# Design review: a minibinder against alpha-ribazole phosphatase

The target was alpha-ribazole phosphatase from Pseudomonadota.

Target sequence: MALHLIRHTRPQIPEGICYGALDLDVGDSFVGEAEVLRRQMVCTYSGIYVSPLRRCLKLAEYLDLSFEVDERLREMDFGDWEGIPWSDINQGEIDSWASDIAGYCVPGGERFQDVIERVGDFLSGLPEGENLLITHSGVIKACWVQYGGRSVDDVANLSIDFGGYLSIPEGI

Starting binder sequence: QELTSEERYEIKRRLAEFAREKYGAKVVALEGPDHILFFIRPKGSKRFFPIELPIPYSSEEELYEEQKEELRKRIEAILKEEQ

Co-folded model of the target and the binder:
Amino acid sequence: MALHLIRHTRPQIPEGICYGALDLDVGDSFVGEAEVLRRQMVCTYSGIYVSPLRRCLKLAEYLDLSFEVDERLREMDFGDWEGIPWSDINQGEIDSWASDIAGYCVPGGERFQDVIERVGDFLSGLPEGENLLITHSGVIKACWVQYGGRSVDDVANLSIDFGGYLSIPEGI
Amino acid sequence: QELTSEERYEIKRRLAEFAREKYGAKVVALEGPDHILFFIRPKGSKRFFPIELPIPYSSEEELYEEQKEELRKRIEAILKEEQ
Repeated sequence: MALHLIRHTRPQIPEGICYGALDLDVGDSFVGEAEVLRRQMVCTYSGIYVSPLRRCLKLAEYLDLSFEVDERLREMDFGDWEGIPWSDINQGEIDSWASDIAGYCVPGGERFQDVIERVGDFLSGLPEGENLLITHSGVIKACWVQYGGRSVDDVANLSIDFGGYLSIPEGI
Repeated sequence: QELTSEERYEIKRRLAEFAREKYGAKVVALEGPDHILFFIRPKGSKRFFPIELPIPYSSEEELYEEQKEELRKRIEAILKEEQ
């Protein structure tokens, strides 16, 4: 039994800009990325759950899926950092965040620990069987922590493609 | 030629390991399809510095060697400026 995960396609925003809660639209490569995903989706899913953000909703709608929206699948809220190039974010705040990824609360936003907790709450209510989430990189990392039994330090190094499809086997 | 996500992960991991081993650095890496964005604090520094490294189309080993040299140059420049 596995948890199936899709990271949304590349959004309409320049590289290197911090975002999470910003409700970005899909980018120019959307259709091509979605068609690659369609070919990878060969499982019959017990449930399909989608982040309420446009970049996830549009993907689920394009793929003609029958799904439920769940607010707990939103990306981490980066608060005051939203829309700012990562390299331009206040140095003191970056230093604090990089020293404690899980515990640092971004001004006006949330901690990664908050994402882990709300994702854990969501996962606890999933029906048995093969479930699919269409969501964001931070949420997928939180799923690895909660469902896959990995530490926060381990998931910090994960590489998750835009339009990527992956499965997490039920945790050890 | 585009690298797989596994190849990109391995390059990112090896570059972070290089920075840790050679410079005693603390490293945080962010995802990007066309770039690796590191925040790196070399030993002796109080700050994390952003370093963006492009992902050129090449073999995994050729890319690693090219990016390792670029990362070395950028960290050495940071250390000179911090003096």

Every structure here, and every gain, loss or lack of change in binding, was computed rather than measured.

## The sheet face and its surroundings

The Leu30→Phe/Phe39→Tyr mutant was expected to be a weaker binder than the starting design, which remained the incumbent. From neighboring strands, the binder's Leu30 and Phe39 had both rested against target Trp86 and Trp97, with Phe39 also reaching Ile94. The mutant could not be placed reliably on the target. Extra bulk or a new hydroxyl may have suited this hydrophobic patch poorly, but neither mutation was tested alone.

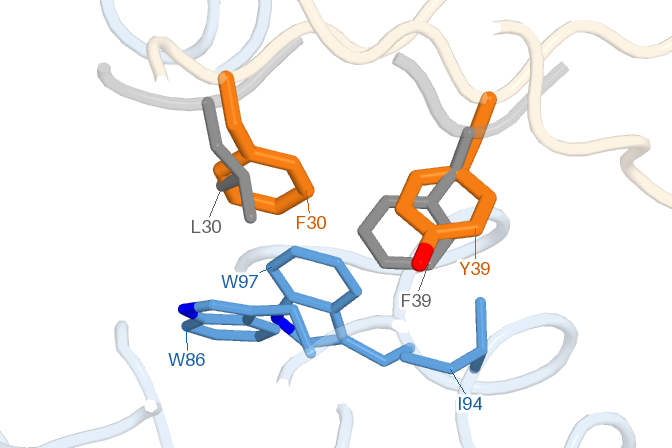
Leu30→Phe/Phe39→Tyr beside target Trp86, Ile94 and Trp97, with old side chains in gray, new ones in orange and target residues in blue. Throughout, dashed lines are the polar contacts of just the one model drawn; the discussion ignores those that don't recur across predictions.

Arg8→Lys/Arg47→Lys left predicted binding about the same and was not kept. In the binder's first helix, Lys8 preserved the arginine's salt bridge to target Asp161. At loop position 47, arginine had only grazed target Gln91 and Asp95, whereas lysine lay against Gln91. Both mutations conserved the positive charge, which may explain the tolerance.

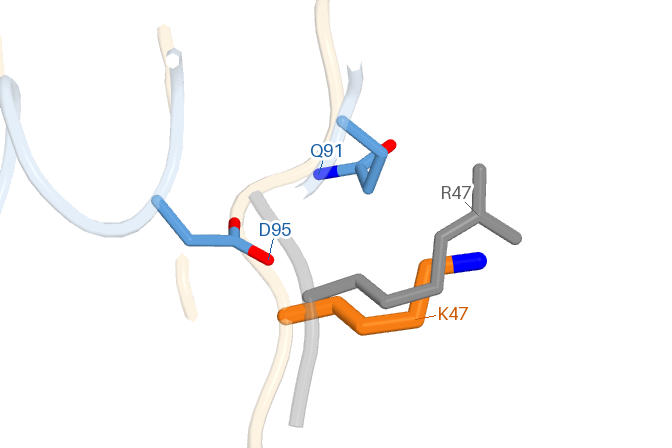
Arg47→Lys near target Gln91 and Asp95.

Predicted binding was weaker for Tyr9→Leu/Phe39→Met, so the incumbent stayed. The binder's Tyr9, in the first helix, had covered target Asn157 and Leu158, while Phe39 had sat in the tryptophan patch. The mutant thus gave up aromatic rings in separate parts of the interface. Its modelled position was uncertain, and the loss could not be assigned to either mutation.

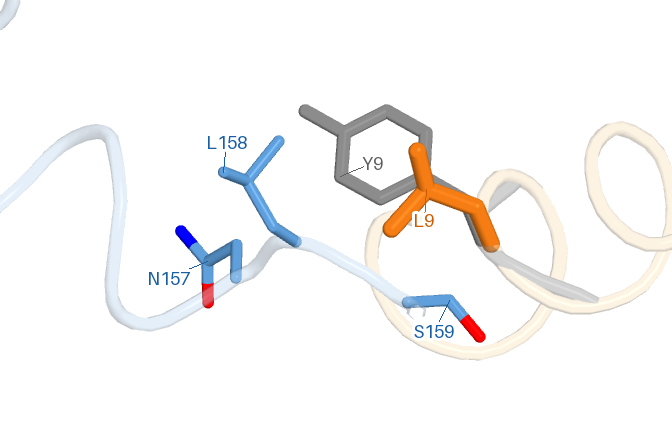
Tyr9→Leu, laid onto the earlier design's pose, with target Asn157, Leu158 and Ser159.

Lys12→Ser/Ala29→Leu made no appreciable difference to predicted binding and was set aside. The binder's Lys12 had reached from the first helix to hydrogen-bond with the backbone of target Asn157 and Leu158, and the short serine held no lasting contact. On the first strand, Ala29 had only brushed target Ala156, but Leu29 leaned on Asn157 and bonded to it through its own backbone. The loss and gain may have offset each other.

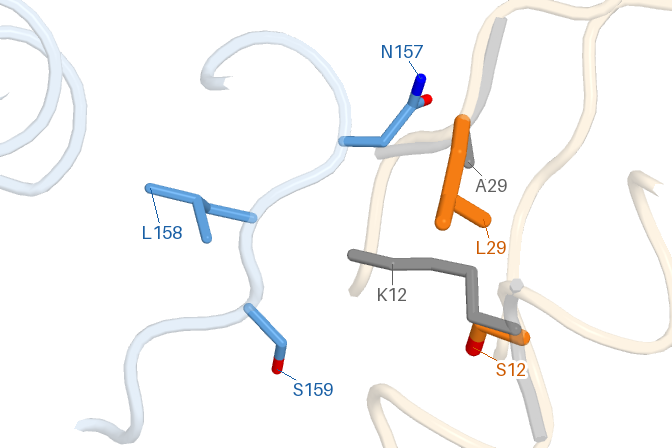
Lys12→Ser/Ala29→Leu beside target Asn157, Leu158 and Ser159.

Phe39→Leu alone was expected to give a weaker binder, and it was dropped. The phenylalanine had spanned target Trp86, Ile94 and Trp97, while the leucine mutant had no dependable bound arrangement. Because leucine is also hydrophobic, the result suggested that side-chain size and shape mattered here too.

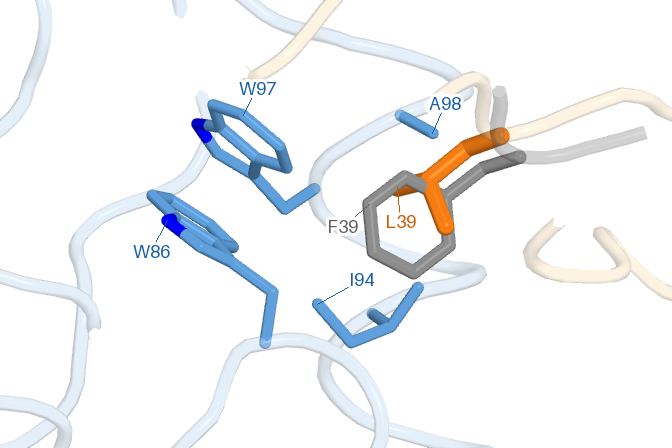
Phe39→Leu with target Trp86, Ile94, Trp97 and Ala98.

With Pro50→Asn, predicted binding was essentially unchanged, and the starting design remained the incumbent. The proline, on the binder's third strand, had no persistent contact with the target, and the asparagine only skimmed target Ser87. The position appeared peripheral.

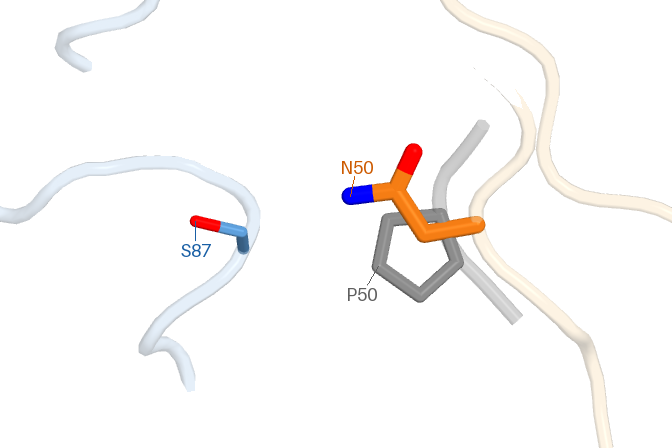
Pro50→Asn near target Ser87.

## The binder's loops and first strand

The Pro33→Leu mutant was expected to be a much stronger binder and became the incumbent. In the loop between the binder's first two strands, proline had rested against target Arg10, Glu15 and Phe162. Leucine contacted Pro11, Ile13, Glu15 and Phe162, and its backbone hydrogen-bonded to Arg10 and Glu15. The neighboring binder residue Asp34 also gained a backbone hydrogen bond to Glu15.

Proline lacks an amide hydrogen and restricts the backbone. Replacing it probably let the loop settle against the target while adding a side chain suited to the nonpolar groups there.

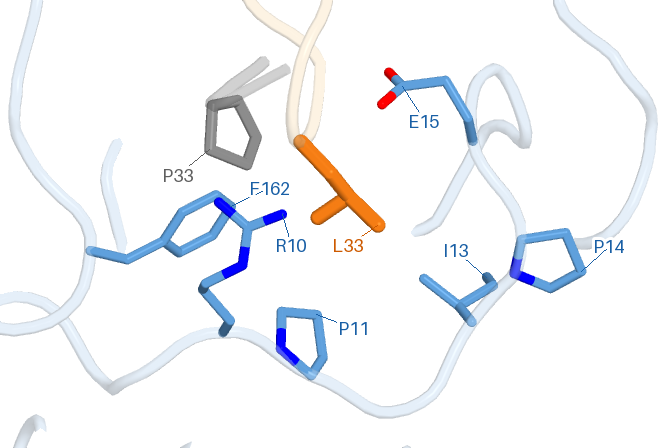
Pro33→Leu, with the old binder laid onto the new pose, beside target Arg10, Pro11, Ile13, Pro14, Glu15 and Phe162.

Predicted binding became much weaker with Arg8→Phe/Val28→Ala, which was discarded. The binder's Arg8 had formed a salt bridge with target Asp161, and Val28, on the first strand, had nestled against target Trp97, Ala98 and Ile101. Phenylalanine cannot pair with a charge and alanine fills less space, so either could have contributed. No trustworthy complex emerged to distinguish them.

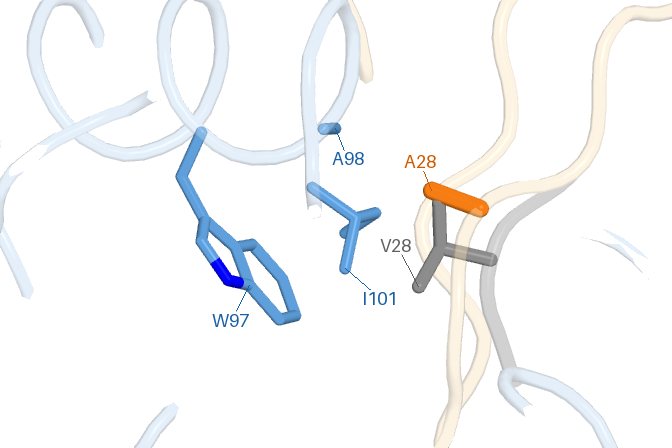
Val28→Ala with target Trp97, Ala98 and Ile101.

Phe48→Gln was expected to make a far weaker binder and was not retained. From a binder loop, Phe48 had lain against target Asp95 and Ala98, with its backbone hydrogen-bonded to Gln91 and Asp95. The mutant's placement was unreliable. Glutamine could in principle make the same backbone bonds, so the ring was probably needed to cover the target helix or hold the loop in shape.

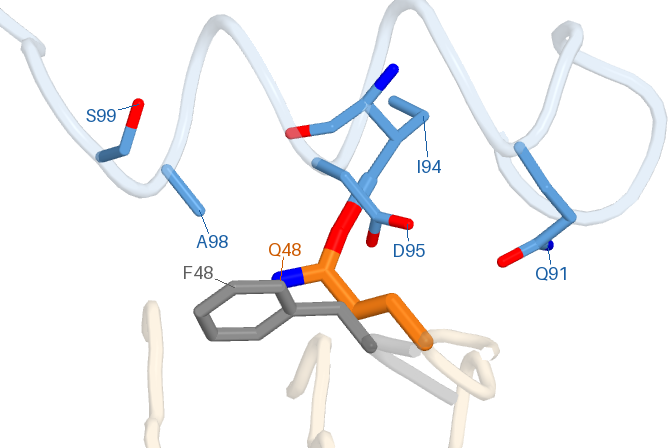
Phe48→Gln beside target Gln91, Ile94, Asp95, Ala98 and Ser99.

For Thr4→Arg/Glu31→Asp, predicted binding was much stronger, and both mutations joined Leu33 in the incumbent. Near the binder's N-terminus, Thr4 had just grazed target Asp161. Arginine brushed a wider area, including Val36, Gln40, Asp161, Phe162 and Gly163, but only lightly. On the first strand, Asp31 kept the glutamate's contact and hydrogen bond with target Ser159 and added a bond to the Ile160 backbone.

Elsewhere, the binder's His35 gained a backbone hydrogen bond to target Glu15, while Arg8 lost its salt bridge to Asp161. The shorter acid may have allowed a closer fit, although the two mutations were never separated.

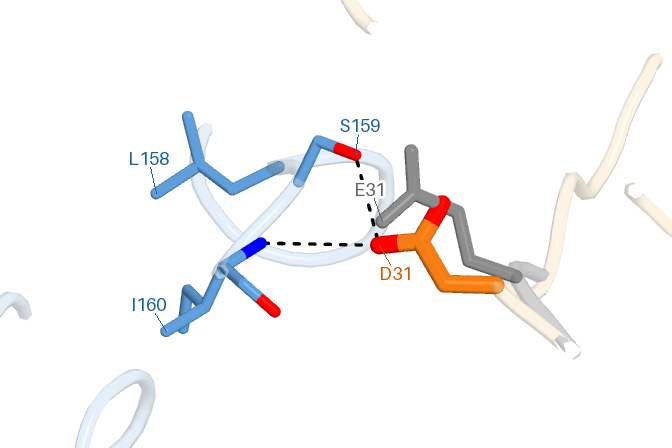
Glu31→Asp with target Leu158, Ser159 and Ile160.

## The first helix and the interface rim

Ala16→Ile was expected to yield a stronger binder and was carried forward. Alanine at this position in the binder's first helix had made no sustained contact, whereas isoleucine reached target Asn157. The binder's Val27 also gained a backbone hydrogen bond to Asn157. The added bulk probably helped seat that target residue between helix and strand, outweighing the bonds lost from the binder's Ser5 to target Asp161 and from Lys12 to the target Leu158 backbone.

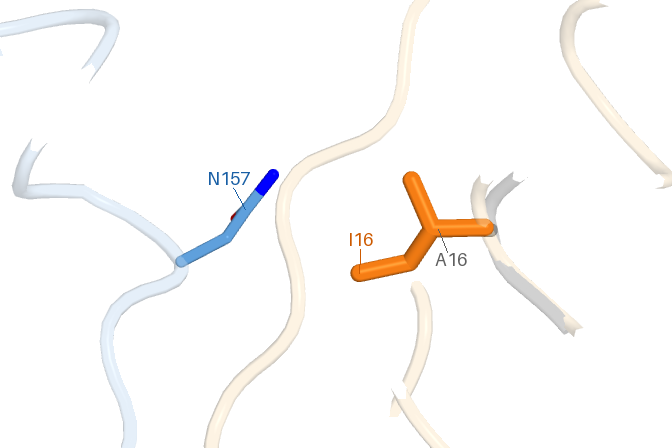
Ala16→Ile beside target Asn157.

Predicted binding held steady with Phe49→Tyr, and the incumbent was unchanged. Neither ring, on the binder's third strand, stayed in contact with the target, so the hydroxyl had no evident partner there. A new hydrogen bond from the binder's Arg47 to target Gln91 brought no apparent benefit.

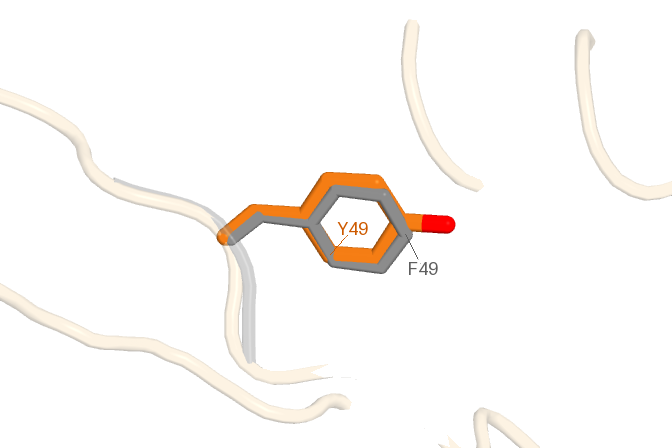
Phe49→Tyr, with no target residue close enough to be drawn.

The Arg47→Phe mutant was expected to bind about as well as the incumbent and was not adopted. Both side chains lay against target Gln91. Together with the earlier lysine mutant, this suggested that the loop position accepted varied large side chains and did not need a positive charge.

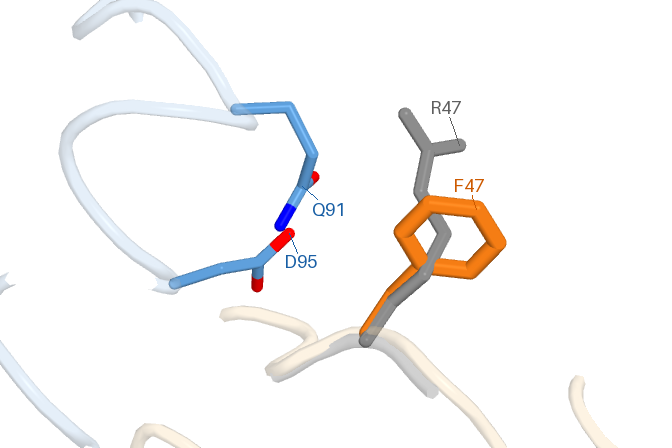
Arg47→Phe near target Gln91 and Asp95.

Asp34→Glu was likewise neutral for predicted binding, so aspartate stayed. Both acids in this binder loop formed a salt bridge with target Arg10 and a backbone hydrogen bond with Glu15. Glutamate avoided the close approach of like charges between Asp34 and Glu15, and the binder's Arg41 gained a hydrogen bond to target Ser99. However, Leu33 lost contact with target Ile13, which may have cancelled any advantage.

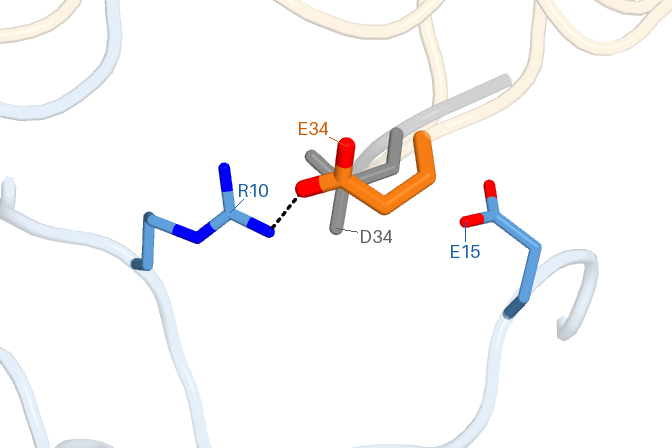
Asp34→Glu with target Arg10 and Glu15.

## The tryptophan patch and the N-terminus

Phe39→Gln was expected to be a much weaker binder and was rejected. Glutamine kept the contact with target Ile94 but reached neither Trp86 nor Trp97. The binder's Leu37 also lost Trp86, and Leu33 lost its backbone bond to target Arg10. New contacts from the binder's Ser5 and Tyr9 to target Asp161 and Leu158, respectively, did not compensate. A polar amide was probably a poor occupant of this hydrophobic site.

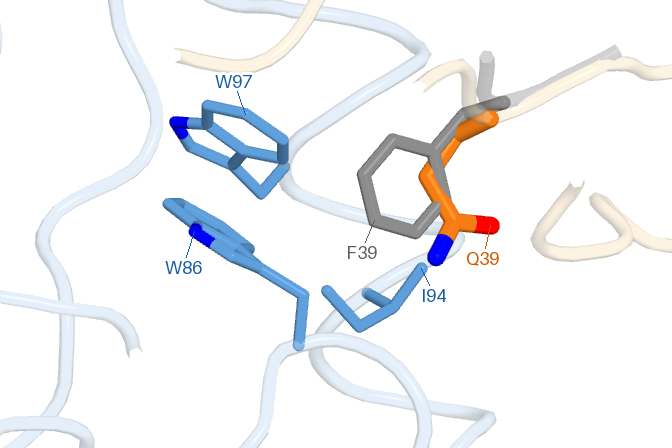
Phe39→Gln beside target Trp86, Ile94 and Trp97.

For Glu2→Phe/Phe39→Met, predicted binding was comparable to the incumbent's, and the mutant was not kept. Methionine also touched target Ile94 while missing both tryptophans. At the binder's N-terminus, Glu2 had only skimmed target Val36 and Arg39, whereas Phe2 settled against Leu166 and Ser167. The binder's Arg8 regained its salt bridge to target Asp161, amid other small rearrangements.

These gains may have offset the missing ring, or nonpolar methionine may have been tolerable in this improved background. Methionine was never tested alone, so the question stayed open.

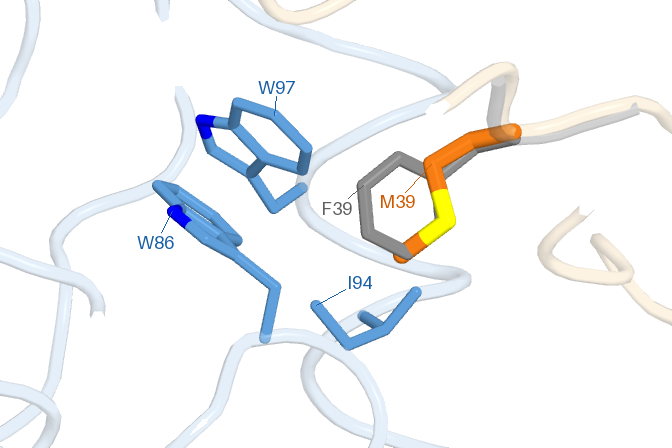
Phe39→Met with target Trp86, Ile94 and Trp97.

## What the predictions favored

The best design carried Thr4→Arg/Ala16→Ile/Glu31→Asp/Pro33→Leu. It was expected to be a much stronger binder than the starting design, and its interface was modelled with confidence.

Final binder sequence: QELRSEERYEIKRRLIEFAREKYGAKVVALDGLDHILFFIRPKGSKRFFPIELPIPYSSEEELYEEQKEELRKRIEAILKEEQ

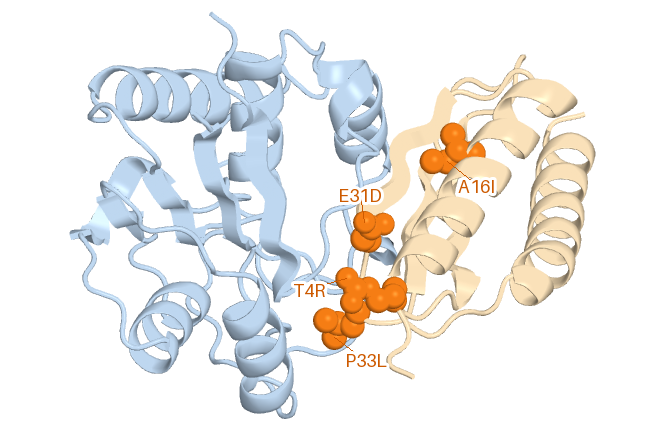
The final complex, with the target in pale blue, the binder in pale orange and the side chains that differ from the start as orange spheres.

Against target Trp86, Ile94, Trp97, Ala98 and Ile101, the predictions favored a hydrophobic face built from the binder's Val28, Leu30, Leu37 and Phe39, with Phe48 alongside. No replacement for Phe39 improved predicted binding. The evidence for Val28 and Leu30 came only from double mutants, and Leu37 was never varied.

Around target Arg10, Ile13, Glu15 and Phe162, they favored leucine at binder position 33 and a loop backbone free to hydrogen-bond. Either acid at position 34 could pair with Arg10.

Along the target loop from Asn157 to Asp161, they favored a bulky nonpolar isoleucine at binder position 16, amid hydrogen bonds from Ser5, Tyr9, Lys12 and the first strand's backbone. Asp31 and Arg4 were favored as a pair. The salt bridge from Arg8 appeared dispensable, and binder positions 47, 49 and 50 tolerated the mutations tried without a predicted gain.

The choices to avoid, on these predictions, were proline at binder position 33, leucine or glutamine at 39, and glutamine at 48. Changes that shrank or enlarged the other side chains facing the target's tryptophans also called for caution.